The starting design is a nanobody modelled against a nitroreductase from Ktedonobacterales, with both chains numbered sequentially.

Target: MGVNIQRFAEDDFCYLSTVGRQSGRVHTIEIWFAAQDETLYLLSGGRDKSDWVKNIQQQSEVQIKLGDEHYQGEAHIIEADSAEDTLARQLVADKYVPRSSDDLTEWSRDSLPIAIVIRNRIQ

Starting nanobody: QVQLVESGGGLVQSGDSLRLSCTASGRLSYFDTVGWYRQAPGKRRELVADIFDDTVINYADSVKGRFTISRDNTKDTVYLQMNSLKPEDTAVYYCNARNDGSPVEYWGKGTQVTVSS

Predicted complex (target, then binder):
Amino acid sequence: MGVNIQRFAEDDFCYLSTVGRQSGRVHTIEIWFAAQDETLYLLSGGRDKSDWVKNIQQQSEVQIKLGDEHYQGEAHIIEADSAEDTLARQLVADKYVPRSSDDLTEWSRDSLPIAIVIRNRIQ
Amino acid sequence: QVQLVESGGGLVQSGDSLRLSCTASGRLSYFDTVGWYRQAPGKRRELVADIFDDTVINYADSVKGRFTISRDNTKDTVYLQMNSLKPEDTAVYYCNARNDGSPVEYWGKGTQVTVSS
């Protein structure tokens, strides 16, 4: 049975927990997301230099907090110029452009897209 | 929604040291990049220093060797140690927190630093 995360689709933030690649400690950040089906799409402005992206590259199993609920997920870097690349950027921009006074054009174009497939509720 | 509160500003003499603190109302560890900016009267706000996780990214050229940024996530606080202060360091100092997973930034209300000769 699939996990239903769409009730959180309008929340401004999720909380992404990754395992530190050297320390082994959990590293949790507040981050923008767009949800479709059982997948969260994130953009990294720091691209592959961000600690959370580096952690994902070493350990792709992550935890996600949506509202008061915790989920296990599997992260992957989205391939450049793929259909999923176009979709991820569009979904995030569609969600946050009406919510932001900032120009998101460069950020949404230049960021690295990450998909997190939600597997199961933990809590 | 996090709030940032700066403290530790004041009036000091040239050559003195001062330590600024910025405390977050939520978990500072939720933010990858935390930094200090300053704005002197009639001037644009400028970056003083920022720190990504535990790694210092930038210092303004005018403060290198004199200022040190540090971060203590256990106290939800970022610090700016300012040594060898000069009158040109006079400004309102602002704390800033952000993640690279959004362009959203949080700003404190600022703390005044005044350096007399």

CDR3 makes most of the contacts. Its Asp100 meets the target's Gly45, Gly46 and Ser50, while Ser102, Pro103 and Val104 gather around the target's Trp32. In CDR1, Tyr30 rests on the target's Tyr15, Thr28 and Glu30, and CDR2 lies beside the target's Ser50 and Asp51. However plausible, all structures and binding effects here are computed, not measured.

## Mutant 1

Q: The binder's Phe52 lies against target Ser50 and Asp51, Asn99 hydrogen-bonds to the backbone of target Glu30, and Ser102 touches target Trp32. What do Phe52Ile, Asn99Ser and Ser102Gln do?

A: They are predicted to improve binding, and this mutant becomes the current lead. Ile52 makes no lasting contact, but Ser99 keeps its bond, Gln102 hydrogen-bonds to target Glu30, and the binder's Gly101 pairs backbones with target Trp32. The added bonds may explain the gain.

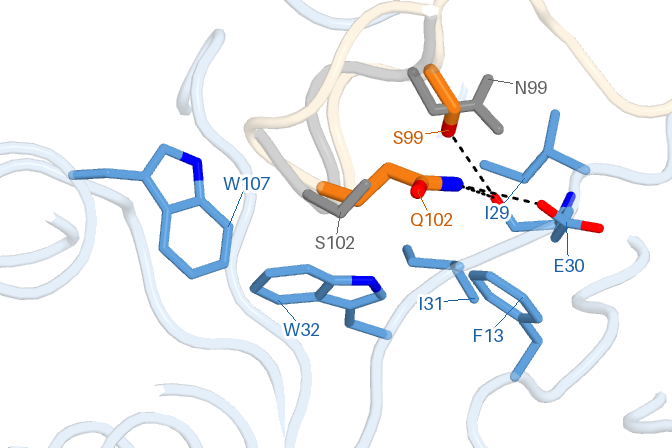
Ser102Gln and Asn99Ser near target Glu30 and Trp32, with old side chains gray, new ones orange and target residues blue. Only one of the repeated predictions is pictured each time, with dashes for its possible hydrogen bonds; the discussion ignores those that don't recur across predictions.

## Mutant 2

Q: The binder's Asp100 bonds to target Gly45 and Ser50, and Gly101 to target Trp32. How do Asp100Ser and Gly101Leu fare?

A: Predicted binding is greatly impaired, with no reliable placement on the target. Serine may lack aspartate's reach, and leucine may crowd a spot suited to glycine.

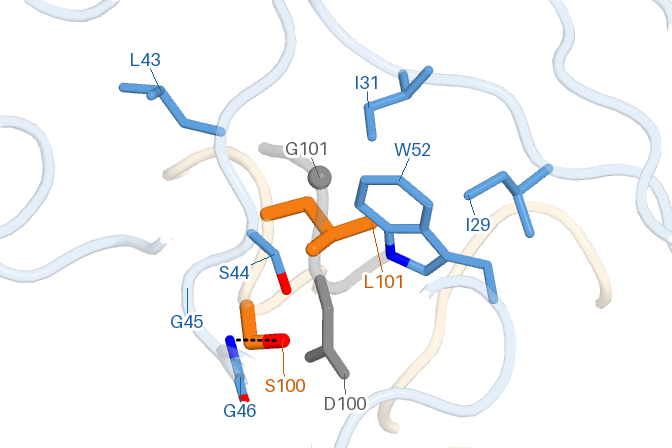
Asp100Ser and Gly101Leu near target Ile31, Gly45 and Trp52.

## Mutant 3

Q: The binder's Asp32 grazes target Ile29 and Trp52, while Gln102 contacts target Glu30 and Trp32. What follows from Asp32Asn and Gln102Ser?

A: The pair is predicted to improve binding and gives the new current lead. Asn32 has no consistent partner, Ser102 keeps only the contact with target Trp32, and Asp100 loses its bonds to target Gly45 and Ser50. The contacts do not explain the gain, though shedding negative charge near an acidic surface might help.

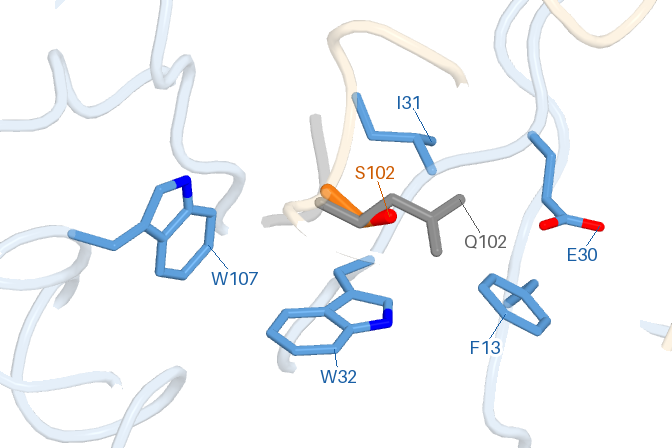
Gln102Ser beside target Glu30 and Trp32.

## Mutant 4

Q: The binder's Asp53 sits against the like-charged target Asp51, Asp100 against target Ser50, and Pro103 against target Trp32 and Trp107. What about Asp53Thr, Asp100Thr and Pro103Phe?

A: These are predicted to impair binding severely, leaving no trustworthy pose. Proline restricts the backbone, so losing it may loosen CDR3, but either aspartate could matter too.

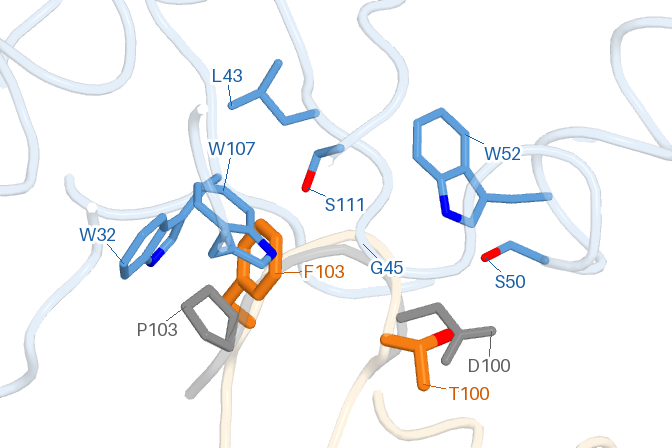
Asp100Thr and Pro103Phe laid onto the earlier pose, near target Trp32, Ser50 and Trp107.

## Mutant 5

Q: The binder's Asp100 touches target Ser50, and Ser102 target Trp32. Where do Asp100Glu and Ser102Arg take the design?

A: They are predicted to impair binding sharply. Arg102 forms a salt bridge with target Glu30, and Glu100 reaches target Asp51 and Trp52. However, the pose shifts, and the binder's Tyr30 loses its backbone bond to Glu30. The longer side chains probably displace the binder, and Glu100 also brings like charges together.

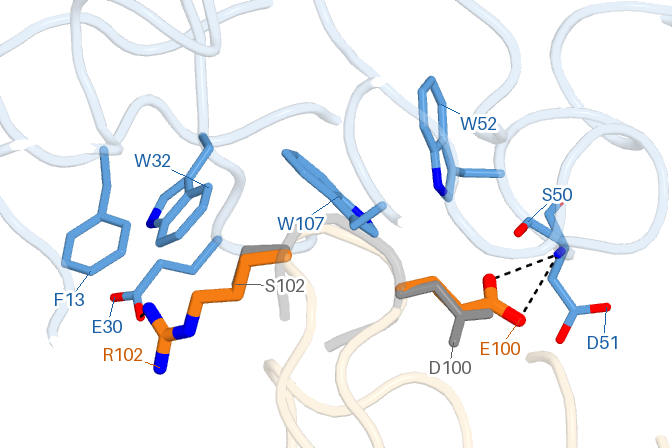
Asp100Glu and Ser102Arg near target Glu30, Trp32, Asp51 and Trp52.

## Mutant 6

Q: The binder's Asp53 neighbors target Asp51, and Gly101 pairs with the backbone of target Trp32. What happens with Asp53Asn and Gly101Asn?

A: The prediction is heavily impaired binding, with no dependable pose. Any relief of charge repulsion at 53 may be outweighed by putting a side chain at 101.

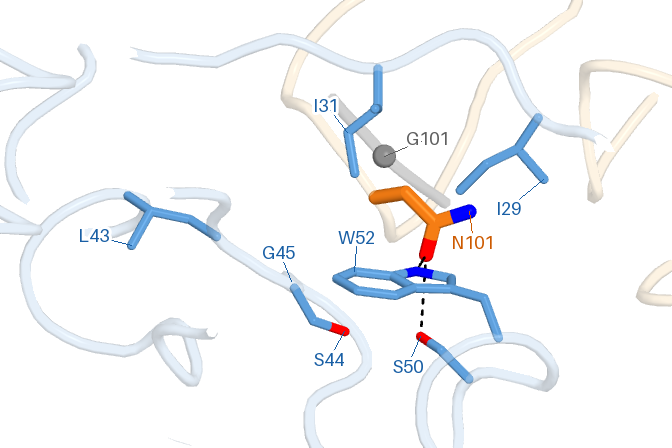
Gly101Asn near target Ile31, Leu43 and Trp52.

## Mutant 7

Q: The binder's Asp100 touches target Ser50, Gly101 bonds to target Trp32, and Tyr106 to target Glu30. What do Asp100His, Gly101Asp and Tyr106Met bring?

A: They are predicted to impair binding greatly, and no convincing complex emerges. Methionine lacks tyrosine's hydrogen-bonding hydroxyl, and an aspartate at 101 may be buried among nonpolar target residues.

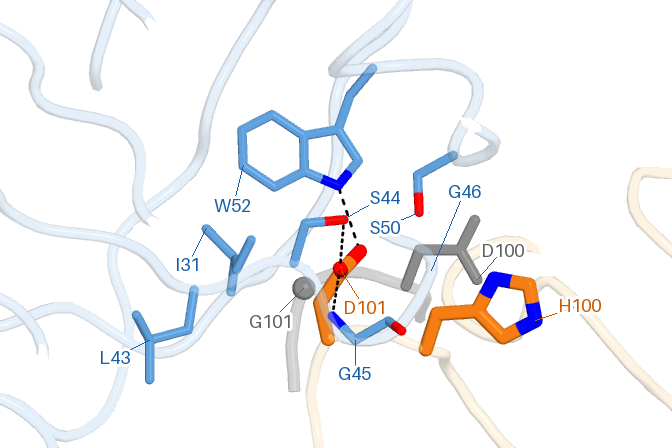
Gly101Asp and Asp100His near target Ile31, Leu43 and Ser50.

## Mutant 8

Q: The binder's Ser99 bonds to the backbone of target Glu30, and Asp100 rests on target Ser50. How about Ser99Gly with Asp100Trp?

A: Binding is predicted to be much impaired. Trp100 lies against target Gly46 and Ser50 and bonds to the Gly45 backbone, but Gly99 and Tyr106 no longer bond to target Glu30. The large ring apparently cannot make up for those polar anchors.

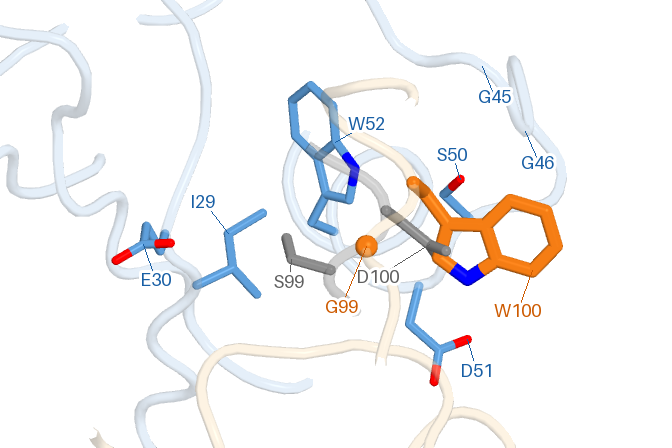
Asp100Trp and Ser99Gly near target Glu30, Gly46 and Ser50.

## Mutant 9

Q: The binder's Asp100 meets target Ser50, Gly101 meets target Trp32, and Pro103 meets both that residue and target Trp107. What results from Asp100Tyr, Gly101Arg and Pro103Asp?

A: The trio is predicted to impair binding drastically and finds no credible pose. Bulk at 100 and 101, or a charge against the tryptophans, could each be responsible.

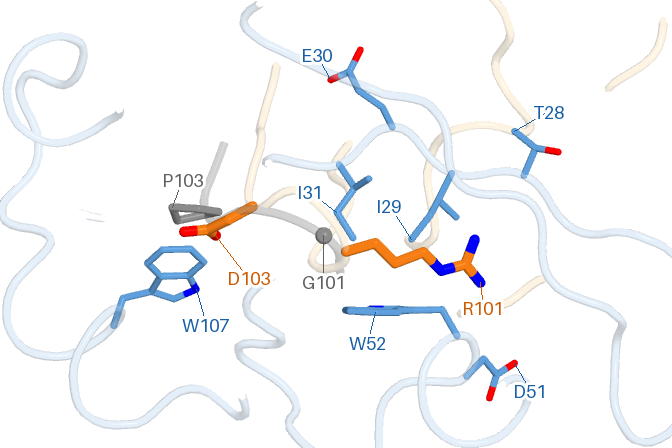
Pro103Asp and Gly101Arg laid onto the earlier pose, near target Ile31, Trp32 and Trp107.

## Mutant 10

Q: The binder's Phe31 leans on target Glu30, whose backbone bonds to Ser99. What is the effect of Phe31Ser and Ser99Gln?

A: A large predicted impairment of binding. Gln99 bonds to the Glu30 side chain instead, Ser31 falls out of contact, and Tyr106 loses its bond. The binder's Asp100 regains bonds to target Gly45 and Ser50, but the disrupted fit around Glu30 seems to matter more.

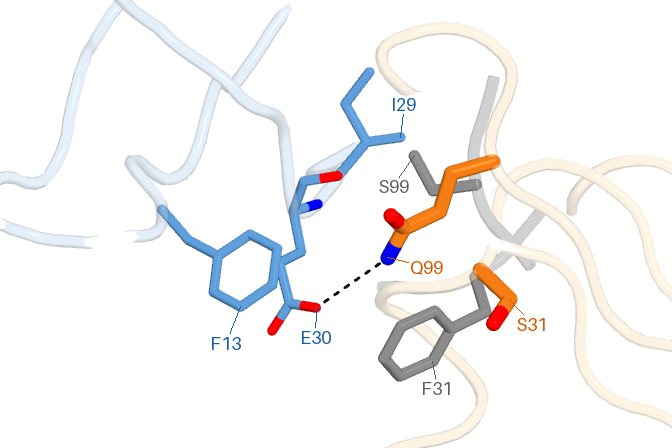
Ser99Gln and Phe31Ser near target Ile29 and Glu30.

## Mutant 11

Q: Neither Ile52 nor Arg98 of the binder keeps in contact with the target. What do Ile52Phe and Arg98Lys do?

A: Together they are predicted to improve binding, and both enter the current lead. The restored Phe52 lies against target Lys49 and Ser50, Asp53 bonds to the backbone of target Asp51, and Asp100 pairs with target Gly45 again. The ring may help seat this target loop, although an indirect effect of Lys98, which stays out of contact, remains possible.

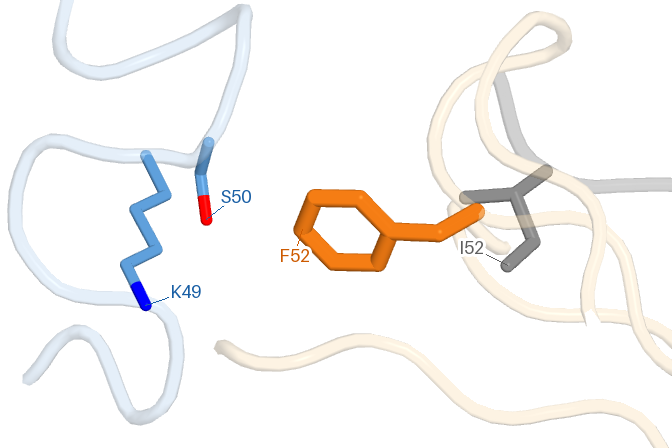
Ile52Phe beside target Lys49 and Ser50.

## Mutant 12

Q: The binder's Tyr30 covers target Tyr15 and Thr28 and pairs backbones with target Glu30, while Asn32 brushes target Ser50. How do Tyr30Asn and Asn32His compare?

A: They are predicted to impair binding substantially. Both new residues only skim the target, and the bonds from the binder's Ser99 and Asp100 to the backbones of target Glu30 and Gly45 disappear. Losing the aromatic ring at 30 may unseat the neighboring loops.

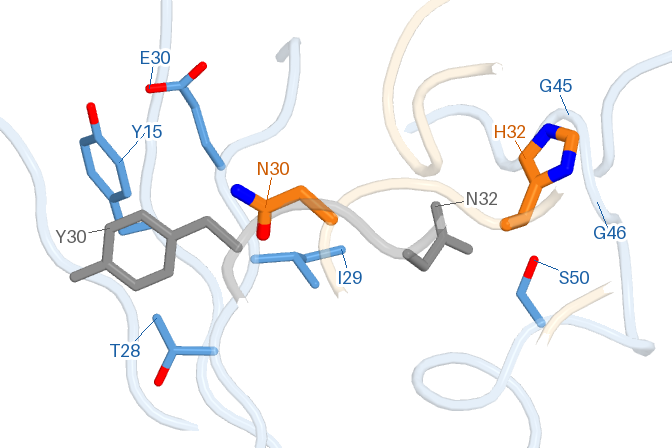
Tyr30Asn and Asn32His near target Tyr15, Thr28 and Ser50.

## Mutant 13

Q: The binder's Tyr30 rests on target Tyr15 and Thr28, and Asp100 now bonds to target Gly45, Gly46, Ser50 and Trp52. What comes of Tyr30Leu and Asp100Glu?

A: Predicted binding is badly impaired. Leu30 keeps the packing but loses the backbone bond to target Glu30. Glu100 holds only target Ser50, and Phe52 loses its contacts. Glutamate has the same charge as aspartate but appears too long for this niche.

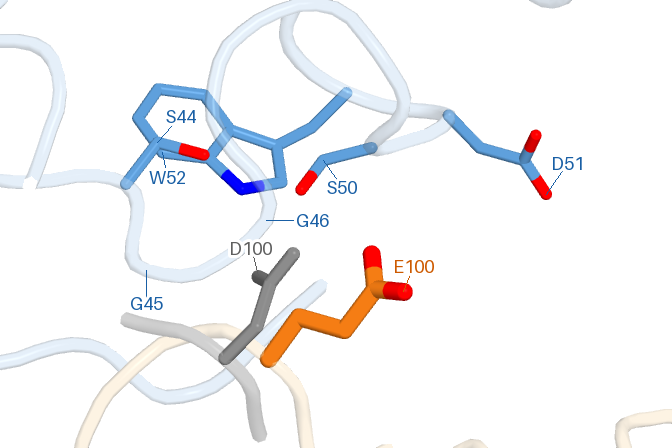
Asp100Glu near target Gly45, Gly46, Ser50 and Trp52.

## Mutant 14

Q: The binder's Ser99 bonds to target Glu30, while Gly101 and Ser102 contact target Trp32. What happens with Ser99Phe, Gly101Ser and Ser102Gly?

A: The set is predicted to impair binding severely, with no reliable pose. Phenylalanine cannot supply serine's hydrogen bond, and moving the glycine along by one position may reshape the loop.

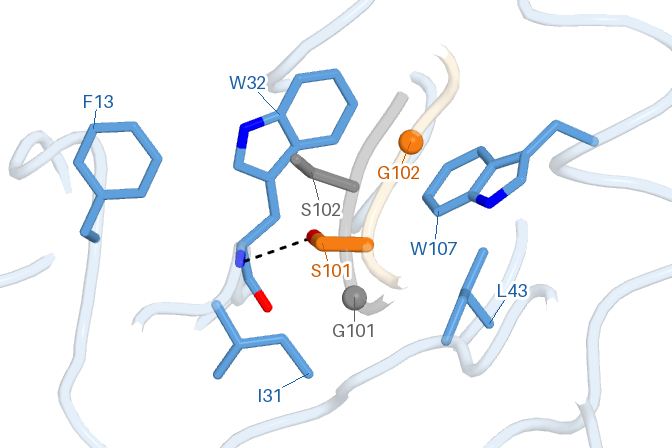
Gly101Ser and Ser102Gly near target Ile31 and Trp32.

## Mutant 15

Q: The binder's Gly101, Ser102 and Pro103 all meet target Trp32, with Pro103 also reaching target Leu104 and Trp107. How do Gly101Ala, Ser102Lys and Pro103Leu fare?

A: For these, the prediction is greatly impaired binding. Ala101 keeps its backbone bond and touches target Ile31, Leu103 retains proline's partners, and Lys102 forms a salt bridge with target Glu30. Yet the binder's Tyr30 and Ser99 lose their bonds to the Glu30 backbone, suggesting that the added bulk disturbs the alignment.

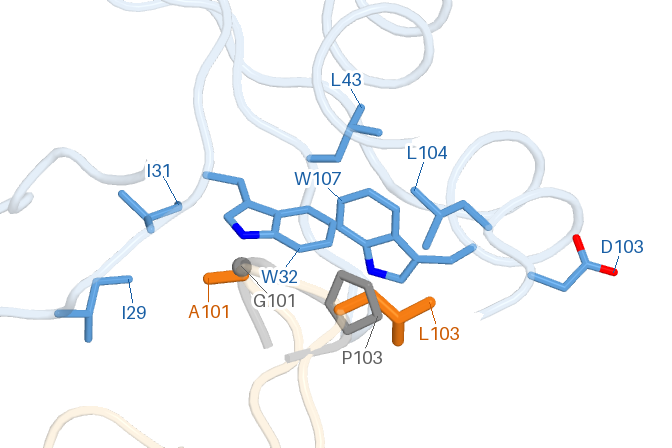
Pro103Leu and Gly101Ala near target Ile31, Trp32, Leu104 and Trp107.

## Mutant 16

Q: The binder's Phe52 lies on target Lys49 and Ser50, and Ser102 and Pro103 on target Trp32. What about Phe52Leu, Ser102Lys and Pro103His?

A: They are predicted to impair binding heavily. Leu52 only grazes target Lys49, while His103 adds contact with target Asp102. Lys102 again bridges to target Glu30, and the same bonds to its backbone vanish. That salt bridge may compete with them, though it is never tested alone.

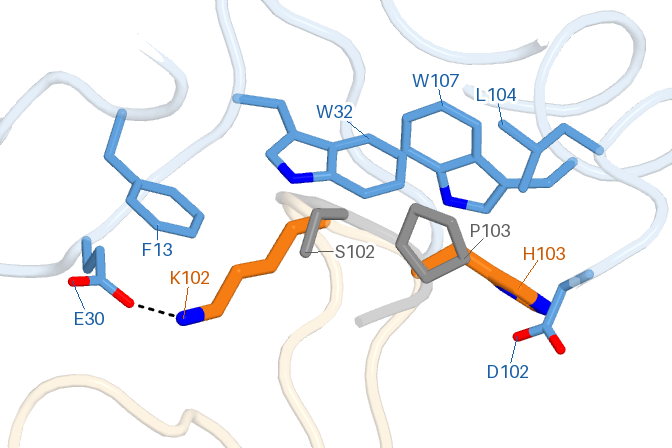
Pro103His and Ser102Lys near target Glu30, Trp32 and Asp102.

## Mutant 17

Q: The binder's Asp53 bonds to the backbone of target Asp51, and Asp100 to target Gly45, Gly46, Ser50 and Trp52. What follows from Asp53Val and Asp100Asn?

A: Binding is predicted to be sharply impaired, and the pose becomes uncertain. Valine's side chain cannot hydrogen-bond, and asparagine, though similar in size to aspartate, swaps an accepting oxygen for a donor, which may spoil the network.

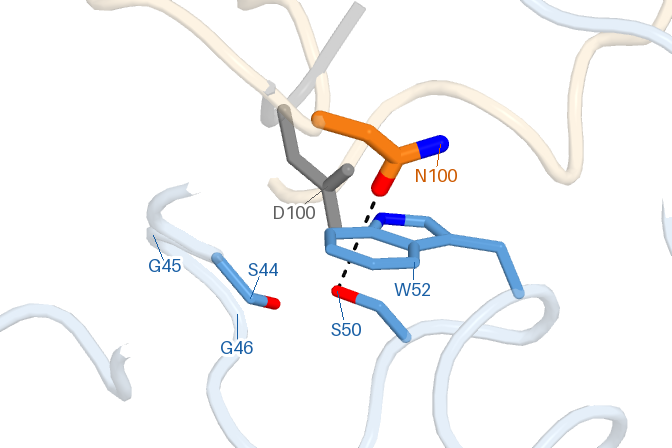
Asp100Asn near target Gly46, Ser50 and Trp52.

## Mutant 18

Q: The binder's Gly101 bonds to target Trp32, and Tyr106 to target Glu30. What do Gly101Arg and Tyr106Arg do?

A: The pair is predicted to impair binding greatly, without a dependable pose. Positive charge might seem to suit Glu30, but arginine is probably too large for position 101.

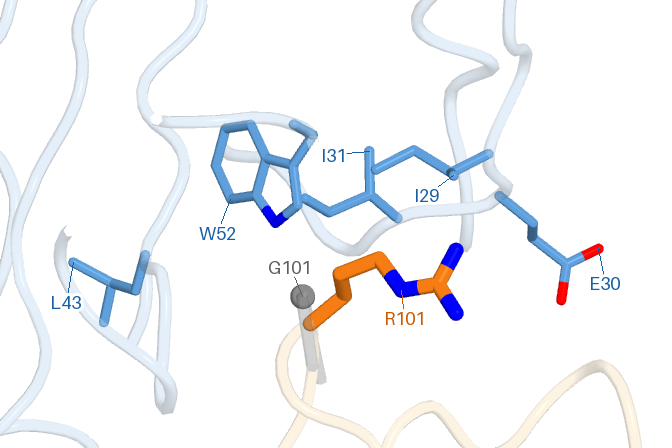
Gly101Arg near target Glu30, Ile31 and Leu43.

## The final design

The best design is mutant 11: QVQLVESGGGLVQSGDSLRLSCTASGRLSYFNTVGWYRQAPGKRRELVADIFDDTVINYADSVKGRFTISRDNTKDTVYLQMNSLKPEDTAVYYCNAKSDGSPVEYWGKGTQVTVSS

It differs from the start by Asp32Asn, Arg98Lys and Asn99Ser, since positions 52 and 102 have reverted. It is predicted to bind far better than the start, with moderate confidence in the interface.

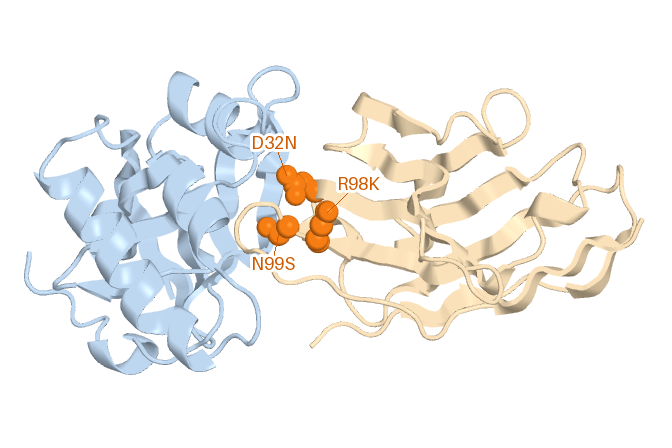
The final complex, with the target pale blue, the binder pale orange and side chains that differ from the start as orange spheres.

## What this target wants

Every mutant combines changes, so the preferences at single positions are inferences. The predictions favor a compact CDR3 lying close to the target's backbone. That means a small polar serine at 99 for target Glu30, aspartate at 100 for target Gly45, Gly46, Ser50 and Trp52, and glycine at 101 to pair with target Trp32. Position 102 suits an uncharged polar residue, while Pro103 and Val104 cover the hydrophobic patch around Trp32.

Around this core, they favor aromatic binder residues: Tyr30 on target Tyr15 and Thr28, Phe31 and Tyr106 at target Glu30, and Phe52 on target Lys49 and Ser50. Asp53 appears worth keeping despite its like-charged neighbor.

The predictions argue against replacing the binder's Asp100, Gly101 or Pro103, and against long positive side chains at 102, whose salt bridge comes with the loss of backbone hydrogen bonding to target Glu30.